Interviewer: The target is a STAS-like domain-containing protein from Comamonadaceae: MMSLTQLSLHQLALGPSGQGSALGSRARAVGLRRQVEAALEEGSKVVLDFDGVQATQSFVDELIGVVVLERGPDVLRQVSFKRCSTDMKAIVSFVVSDRAKQHLASLA

The starting design is a 66-residue minibinder: SDEFNVIEWLISLARTGEYRELIMAFIRKIKEEPDPEEKEEEARRLIAFIEFVRRLAEEERRRRRQ

Backbone model:
Amino acid sequence: MMSLTQLSLHQLALGPSGQGSALGSRARAVGLRRQVEAALEEGSKVVLDFDGVQATQSFVDELIGVVVLERGPDVLRQVSFKRCSTDMKAIVSFVVSDRAKQHLASLA
Amino acid sequence: SDEFNVIEWLISLARTGEYRELIMAFIRKIKEEPDPEEKEEEARRLIAFIEFVRRLAEEERRRRRQ
């Protein structure tokens, strides 16, 4: 049986001022990452919804890059992204490619 | 709707060659980054991306020859 976990990032991209802060965004990325990790442990497919989100590379790295570093790039077969601009797709790809390279290097 | 998987998207970019424009756009964005530590991180990530896409492009080319 396949389960689906969908997580909305919209509230995390908008801080109290409506622009987000680096500290607030990192803490929220860590909290969301733990939900992603829990879903992956259950064997669920994870869908991350980027509607209205303009995330930095650092935020994306904390959210999903760390997961790829620790578990390897194969987890990306269970993770999809929704409503990403072309720029956001590129940022996600830069981050996960870098962490995948680091993961594979650590196995050598 | 617009659900995207990173691996499928990277294979598509490698197949079409469209990754070059993305690389050039992000080189310009990295040059404009005022924080030198972020600039170094962004450059490292872009280099990893280039390496990954080129590897997929080579593999795609080999597969087509079979």

Where does it sit?

Designer: Mainly on the target helix running from T86 to Q102, with the binder's opening loop pairing backbone to backbone with target strand residue F81. All structures and outcomes here are computed, so experiments could tell a different story.

Interviewer: The first trial edits the binder with N5W, I7A, L22I and A48P. Loop residue N5 hydrogen-bonds to the target backbone at L76 and V79, while I7, L22 and A48 touch target L76, T86 (faintly) and D98, respectively.

Designer: It ranks worse, and the binder shifts. W5 lies against target K45, R77, V79 and S80, and I22 reaches A90, but A7 and P48 lose contact. Proline may distort helix 3, though no edit is isolated.

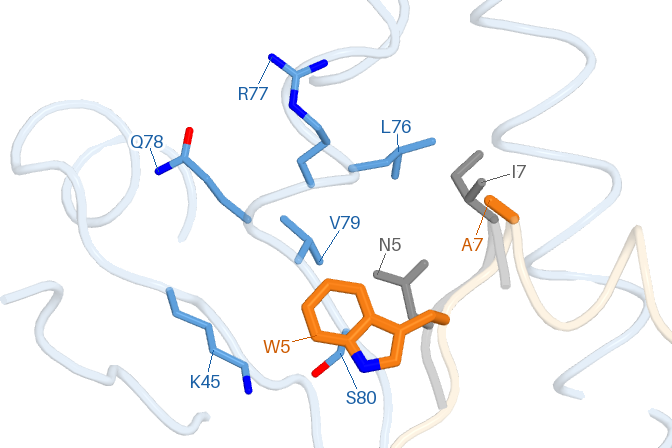
N5W and I7A near target L76, R77 and V79, with old side chains gray, new ones orange and target residues blue. Throughout, dashed lines are the polar contacts of just the one model drawn; the text follows the consensus of the predictions, so the two can differ.

Interviewer: What about E3L, F4W, E42R and F49K? E3 bonds to target K45 and S80, F4 pairs with F81, E42 touches Q57, and F49 rests on S93 and F94.

Designer: That scores far below the baseline, our best design so far, with no reliable placement. Putting a charge against target F94 is one plausible cost.

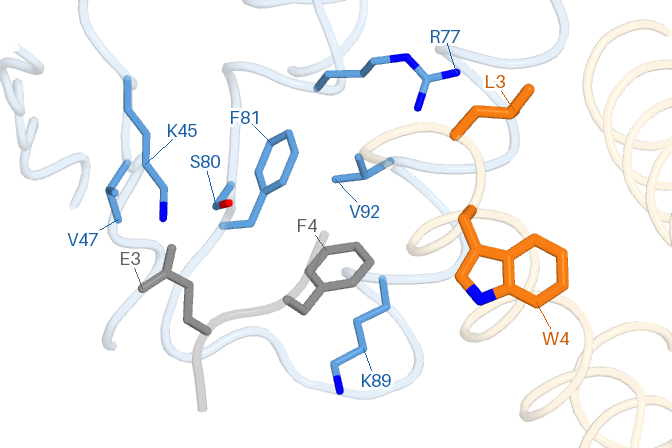
E3L and F4W overlaid on the earlier pose, near target K45, S80 and F81.

Interviewer: And F49M alone, replacing that helix 3 ring against target S93 and F94?

Designer: It ranks far worse. Methionine touches target F94 and S97 but leaves S93. A flexible chain probably fits this surface less well than a flat ring.

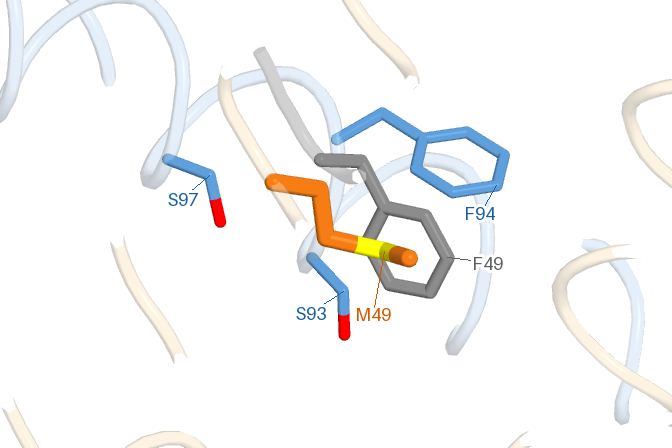
F49M beside target S93, F94 and S97.

Interviewer: How does E42R do alone, where helix 3 meets target Q57?

Designer: It scores below the baseline. R42 finds no lasting partner, and binder R45 loses its packing against target Q57 and F94, which may explain the drop.

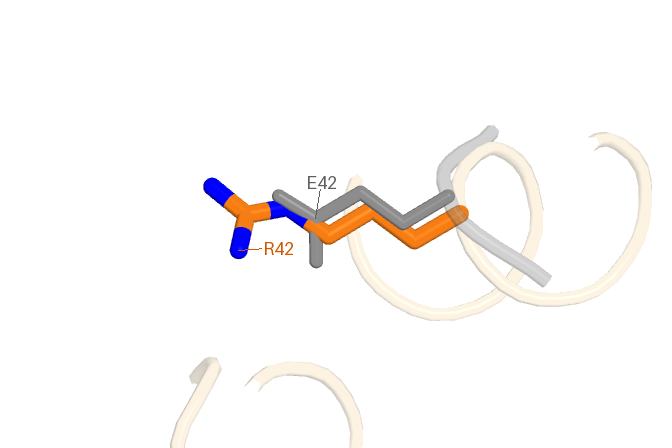
E42R with the old binder overlaid on the new pose and no target residue close enough to draw.

Interviewer: V6M changes a helix 1 residue that touches target F81.

Designer: That is predicted to weaken binding. Methionine adds target V92 and S93, but binder E3 loses its hydrogen bond to target S80. The extra bulk may disturb neighboring contacts.

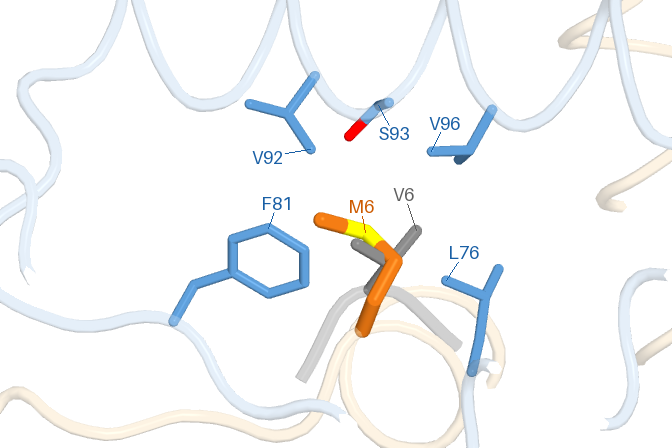
V6M among target F81, V92 and S93.

Interviewer: What happens with R44N? That helix 3 arginine forms a salt bridge with target D98.

Designer: The design ranks far worse. Shorter and neutral, asparagine makes no lasting contact, so the missing charge pair is the likely cause.

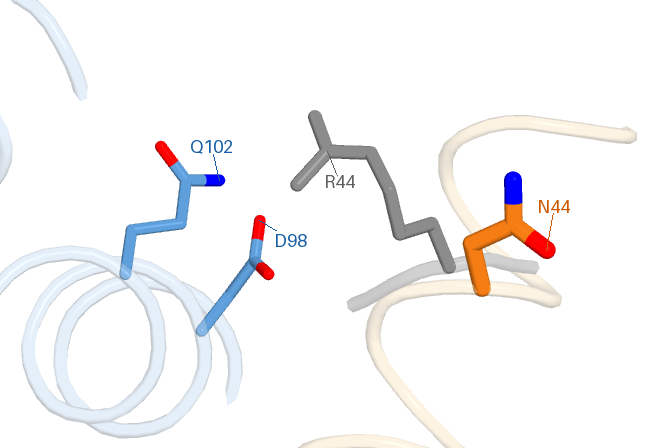
R44N near target D98 and Q102.

Interviewer: V53G alters a helix 3 residue with no lasting target contact.

Designer: It ranks better and becomes the baseline. Glycine makes no contact either, although binder V6 gains target V96 and binder I7 gains target R77. Any benefit looks indirect, and the contacts leave its cause unclear.

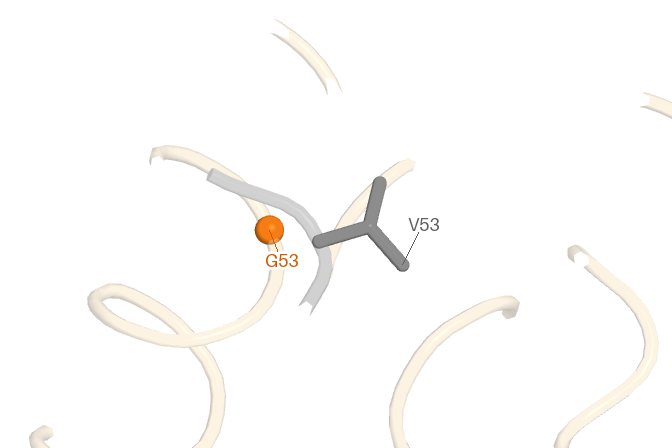
V53G, with no target residue close enough to draw.

Interviewer: How about R45H with A48G? R45 hydrogen-bonds to target Q57 and lies across F94, V95 and D98, while A48 touches S97 and D98.

Designer: Together they score far below the baseline. Histidine keeps those partners and adds target D61, but glycine only grazes D98 and K101, and binder N5 loses its bonds to the target backbone. Either edit could be responsible.

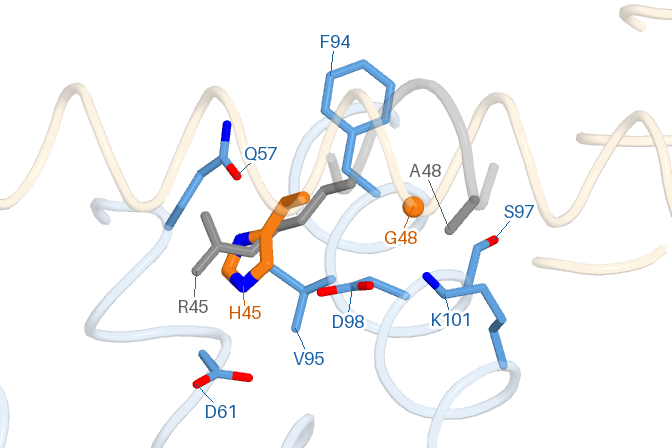
R45H and A48G near target Q57, F94 and D98.

Interviewer: Next comes F26Y with E42R. F26, in helix 2, contacts target D87, A90, I91 and F94, and E42 touches Q57.

Designer: The pair is predicted to strengthen binding, and both carry forward. Tyrosine keeps a ring against target A90 and F94 while hydrogen-bonding to D87; R42 only brushes Q57. Since E42R alone ranks worse on an earlier baseline, the new hydroxyl is a plausible explanation, though F26Y is never tested alone.

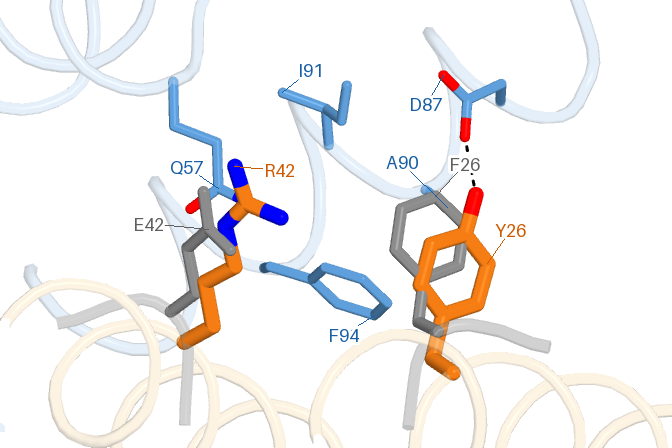
F26Y and E42R near target Q57, D87, A90 and F94.

Interviewer: What does A48G do by itself? The alanine now touches target S97, D98 and K101.

Designer: It ranks far worse, with no dependable binding position. Alanine probably supplies both a snug methyl group and helix stability, which glycine and proline would each compromise.

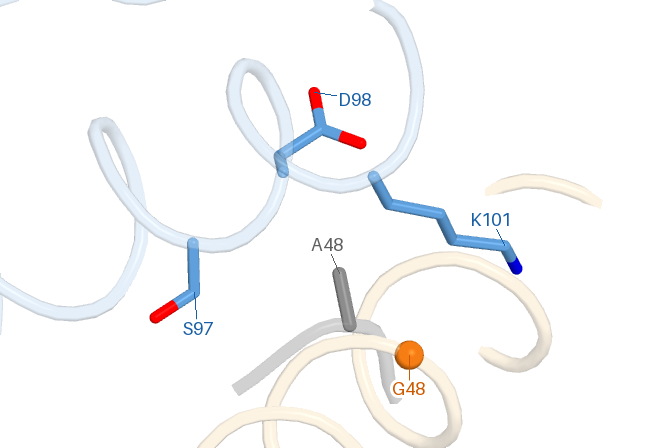
A48G beside target S97, D98 and K101.

Interviewer: And V6I, where valine now meets target F81, S93 and V96?

Designer: It scores far below the baseline. Isoleucine adds target L76, but binder F4 loses target V92, and binder W9 loses target A90 and S93. As with methionine, a larger side chain seems to gain contacts at its neighbors' expense.

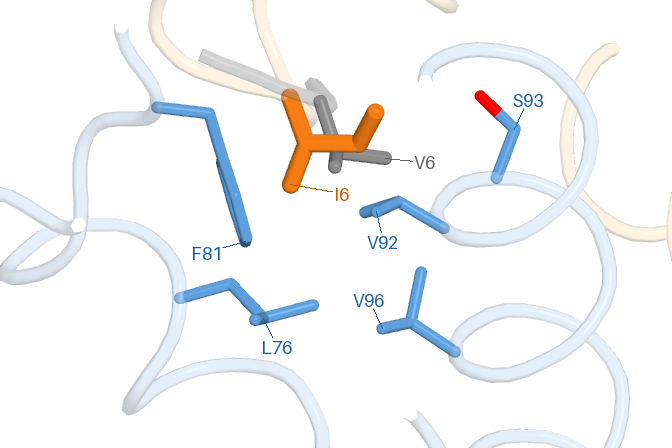
V6I among target L76, F81, S93 and V96.

Interviewer: Take E3D, I7V, K29R and E59F. E3 contacts target K45, S80 and K82, and I7 touches L76 and R77. K29 and E59 form salt bridges with target D87 and R77, respectively.

Designer: This ranks better, and all four enter the baseline. D3 forms a salt bridge with target K82, and R29 keeps the one with D87. V7 and F59 have no lasting partners, and binder N5 loses its bonds to the target backbone. The region around target L76 and R77 thus seems dispensable, but no single edit can take the credit.

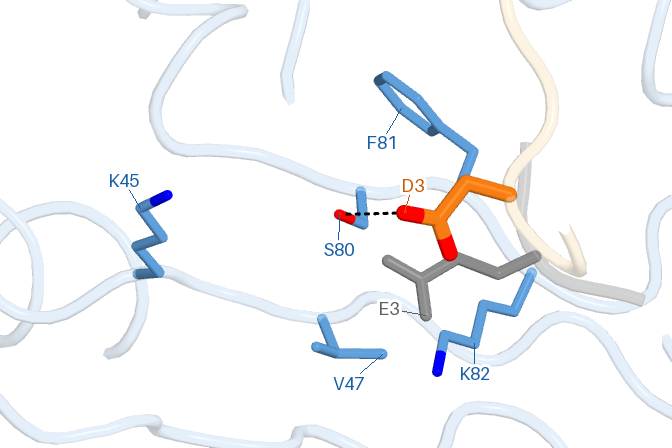
E3D near target K45, S80 and K82.

Interviewer: What of R45Q with E51R? R45 spans target Q57, F94, V95 and D98, and E51 pairs with K101.

Designer: They are predicted to weaken binding greatly, leaving the placement uncertain. Glutamine removes a positive charge near target D98, while R51 could repel target K101. Either might matter.

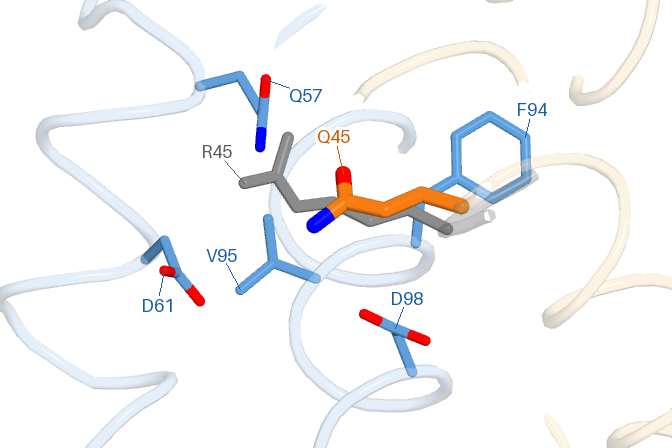
R45Q near target Q57, F94, V95 and D98.

Interviewer: D2Y changes a loop residue that only grazes target K82.

Designer: It ranks far worse, and the binder has no settled position. So faint a contact hardly explains that, though the negative charge may help near target K82.

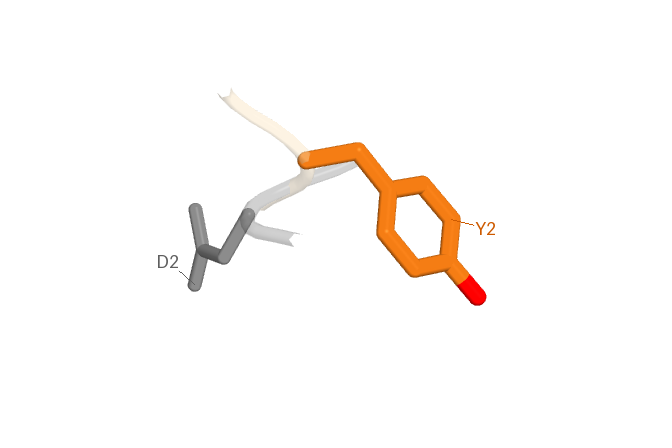
D2Y overlaid on the earlier pose, with no target residue close enough to draw.

Interviewer: Consider F4K, R42M, E51L and F52V. F4 contacts target F81, K89 and V92, R42 touches Q57, E51 pairs with K101, and F52 brushes S97.

Designer: The set scores far below the baseline, and the binder moves. M42 keeps target Q57, but K4 only skims S80 and F81, and L51 and V52 lose contact. Losing the strand pairing and the salt bridge could both contribute.

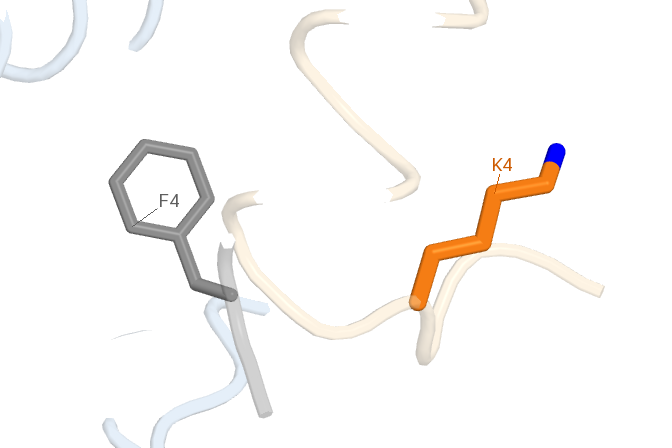
F4K with the old binder overlaid on the new pose and no target residue close enough to draw.

Interviewer: And W9E? That helix 1 tryptophan covers target K89, A90 and S93.

Designer: Predicted binding weakens sharply, with no trustworthy placement. Glutamate could in principle pair with target K89, but this patch apparently needs broad nonpolar coverage.

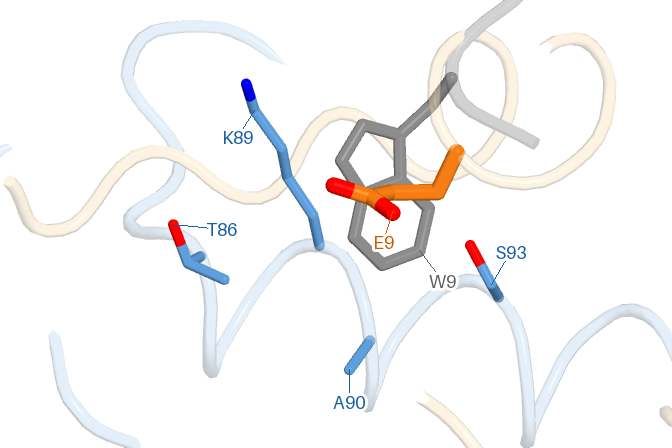
W9E overlaid on the earlier pose, near target K89, A90 and S93.

Interviewer: How do D3E, V6I, R20P and R45H fare? D3 pairs with target K82, V6 touches S93, R20 has no lasting partner, and R45 reaches from Q57 to D98.

Designer: They rank far worse, without a reliable arrangement. V6I already scores far below an earlier baseline by itself, and proline may disrupt helix 2, but the effects cannot be separated.

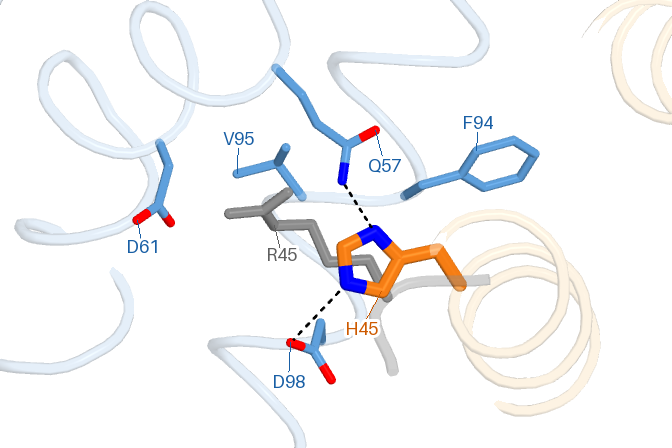
R45H near target Q57, D61, F94 and D98.

Interviewer: What about Y26S, R29A, E51L and F52E? Y26 and R29 both bond to target D87, with Y26 also against A90 and F94. E51 pairs with target K101, and F52 brushes S97.

Designer: That scores far below the baseline, and the docking is uncertain. Removing the ring and the charged partners for target D87 and K101 probably strips away too much.

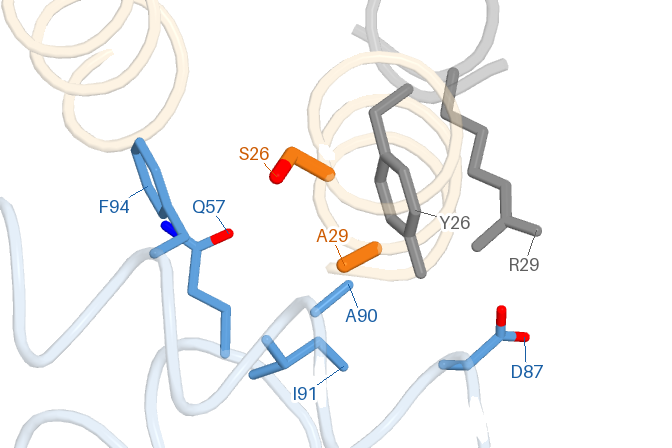
Y26S and R29A near target D87, A90 and F94.

Interviewer: And D3E with W9F? D3 pairs with target K82, and W9 covers K89, A90 and S93.

Designer: Despite the conservative chemistry, it ranks far worse, with no dependable placement. A smaller ring may cover too little, or the longer acid may sit poorly; this trial cannot distinguish them.

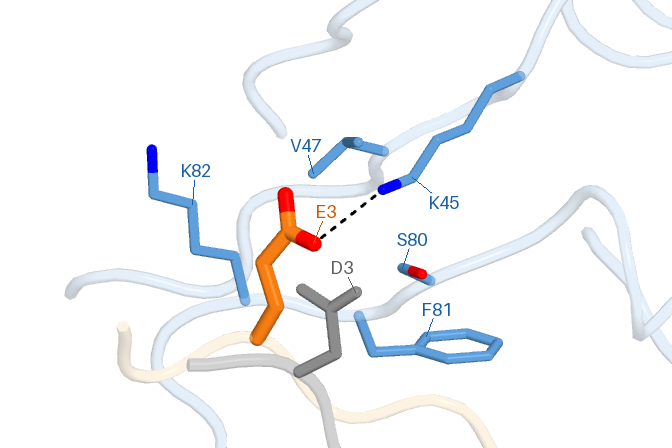
D3E near target K45, S80 and K82.

Interviewer: Which design comes out best overall?

Designer: The one carrying E3D, I7V, F26Y, K29R, E42R, V53G and E59F. It ranks far better than the start, with a confidently predicted interface: SDDFNVVEWLISLARTGEYRELIMAYIRRIKEEPDPEEKEERARRLIAFIEFGRRLAEFERRRRRQ

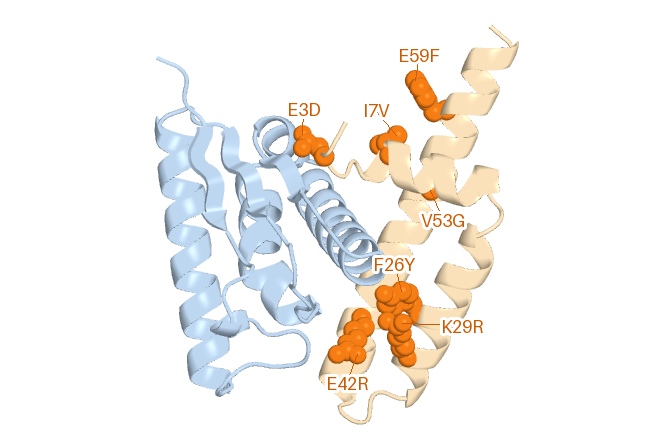
The final complex, with the target pale blue, the binder pale orange and side chains that differ from the start as orange spheres.

Interviewer: So what does this target want from a binder?

Designer: The predictions favor aromatic coverage of its helix: binder W9 over target K89, A90 and S93, binder Y26 against target A90 and F94, and binder F49 against target S93 and F94. Binder F4 adds a ring and backbone pairing at target F81, while small side chains suit binder positions 6 and 48.

Around that core, they favor complementary polar groups. Binder D3 and E51 meet target K82 and K101, binder Y26 and R29 hold target D87, and binder R44 pairs with target D98. Binder R45 bonds to target Q57 while lying across F94, V95 and D98. Several of these preferences rest only on combined edits.

The predictions argue against enlarging binder V6, putting glycine at 48, or giving up D2, W9, R44 or F49. Extra contacts at one position are no gain if they loosen the rest of the interface.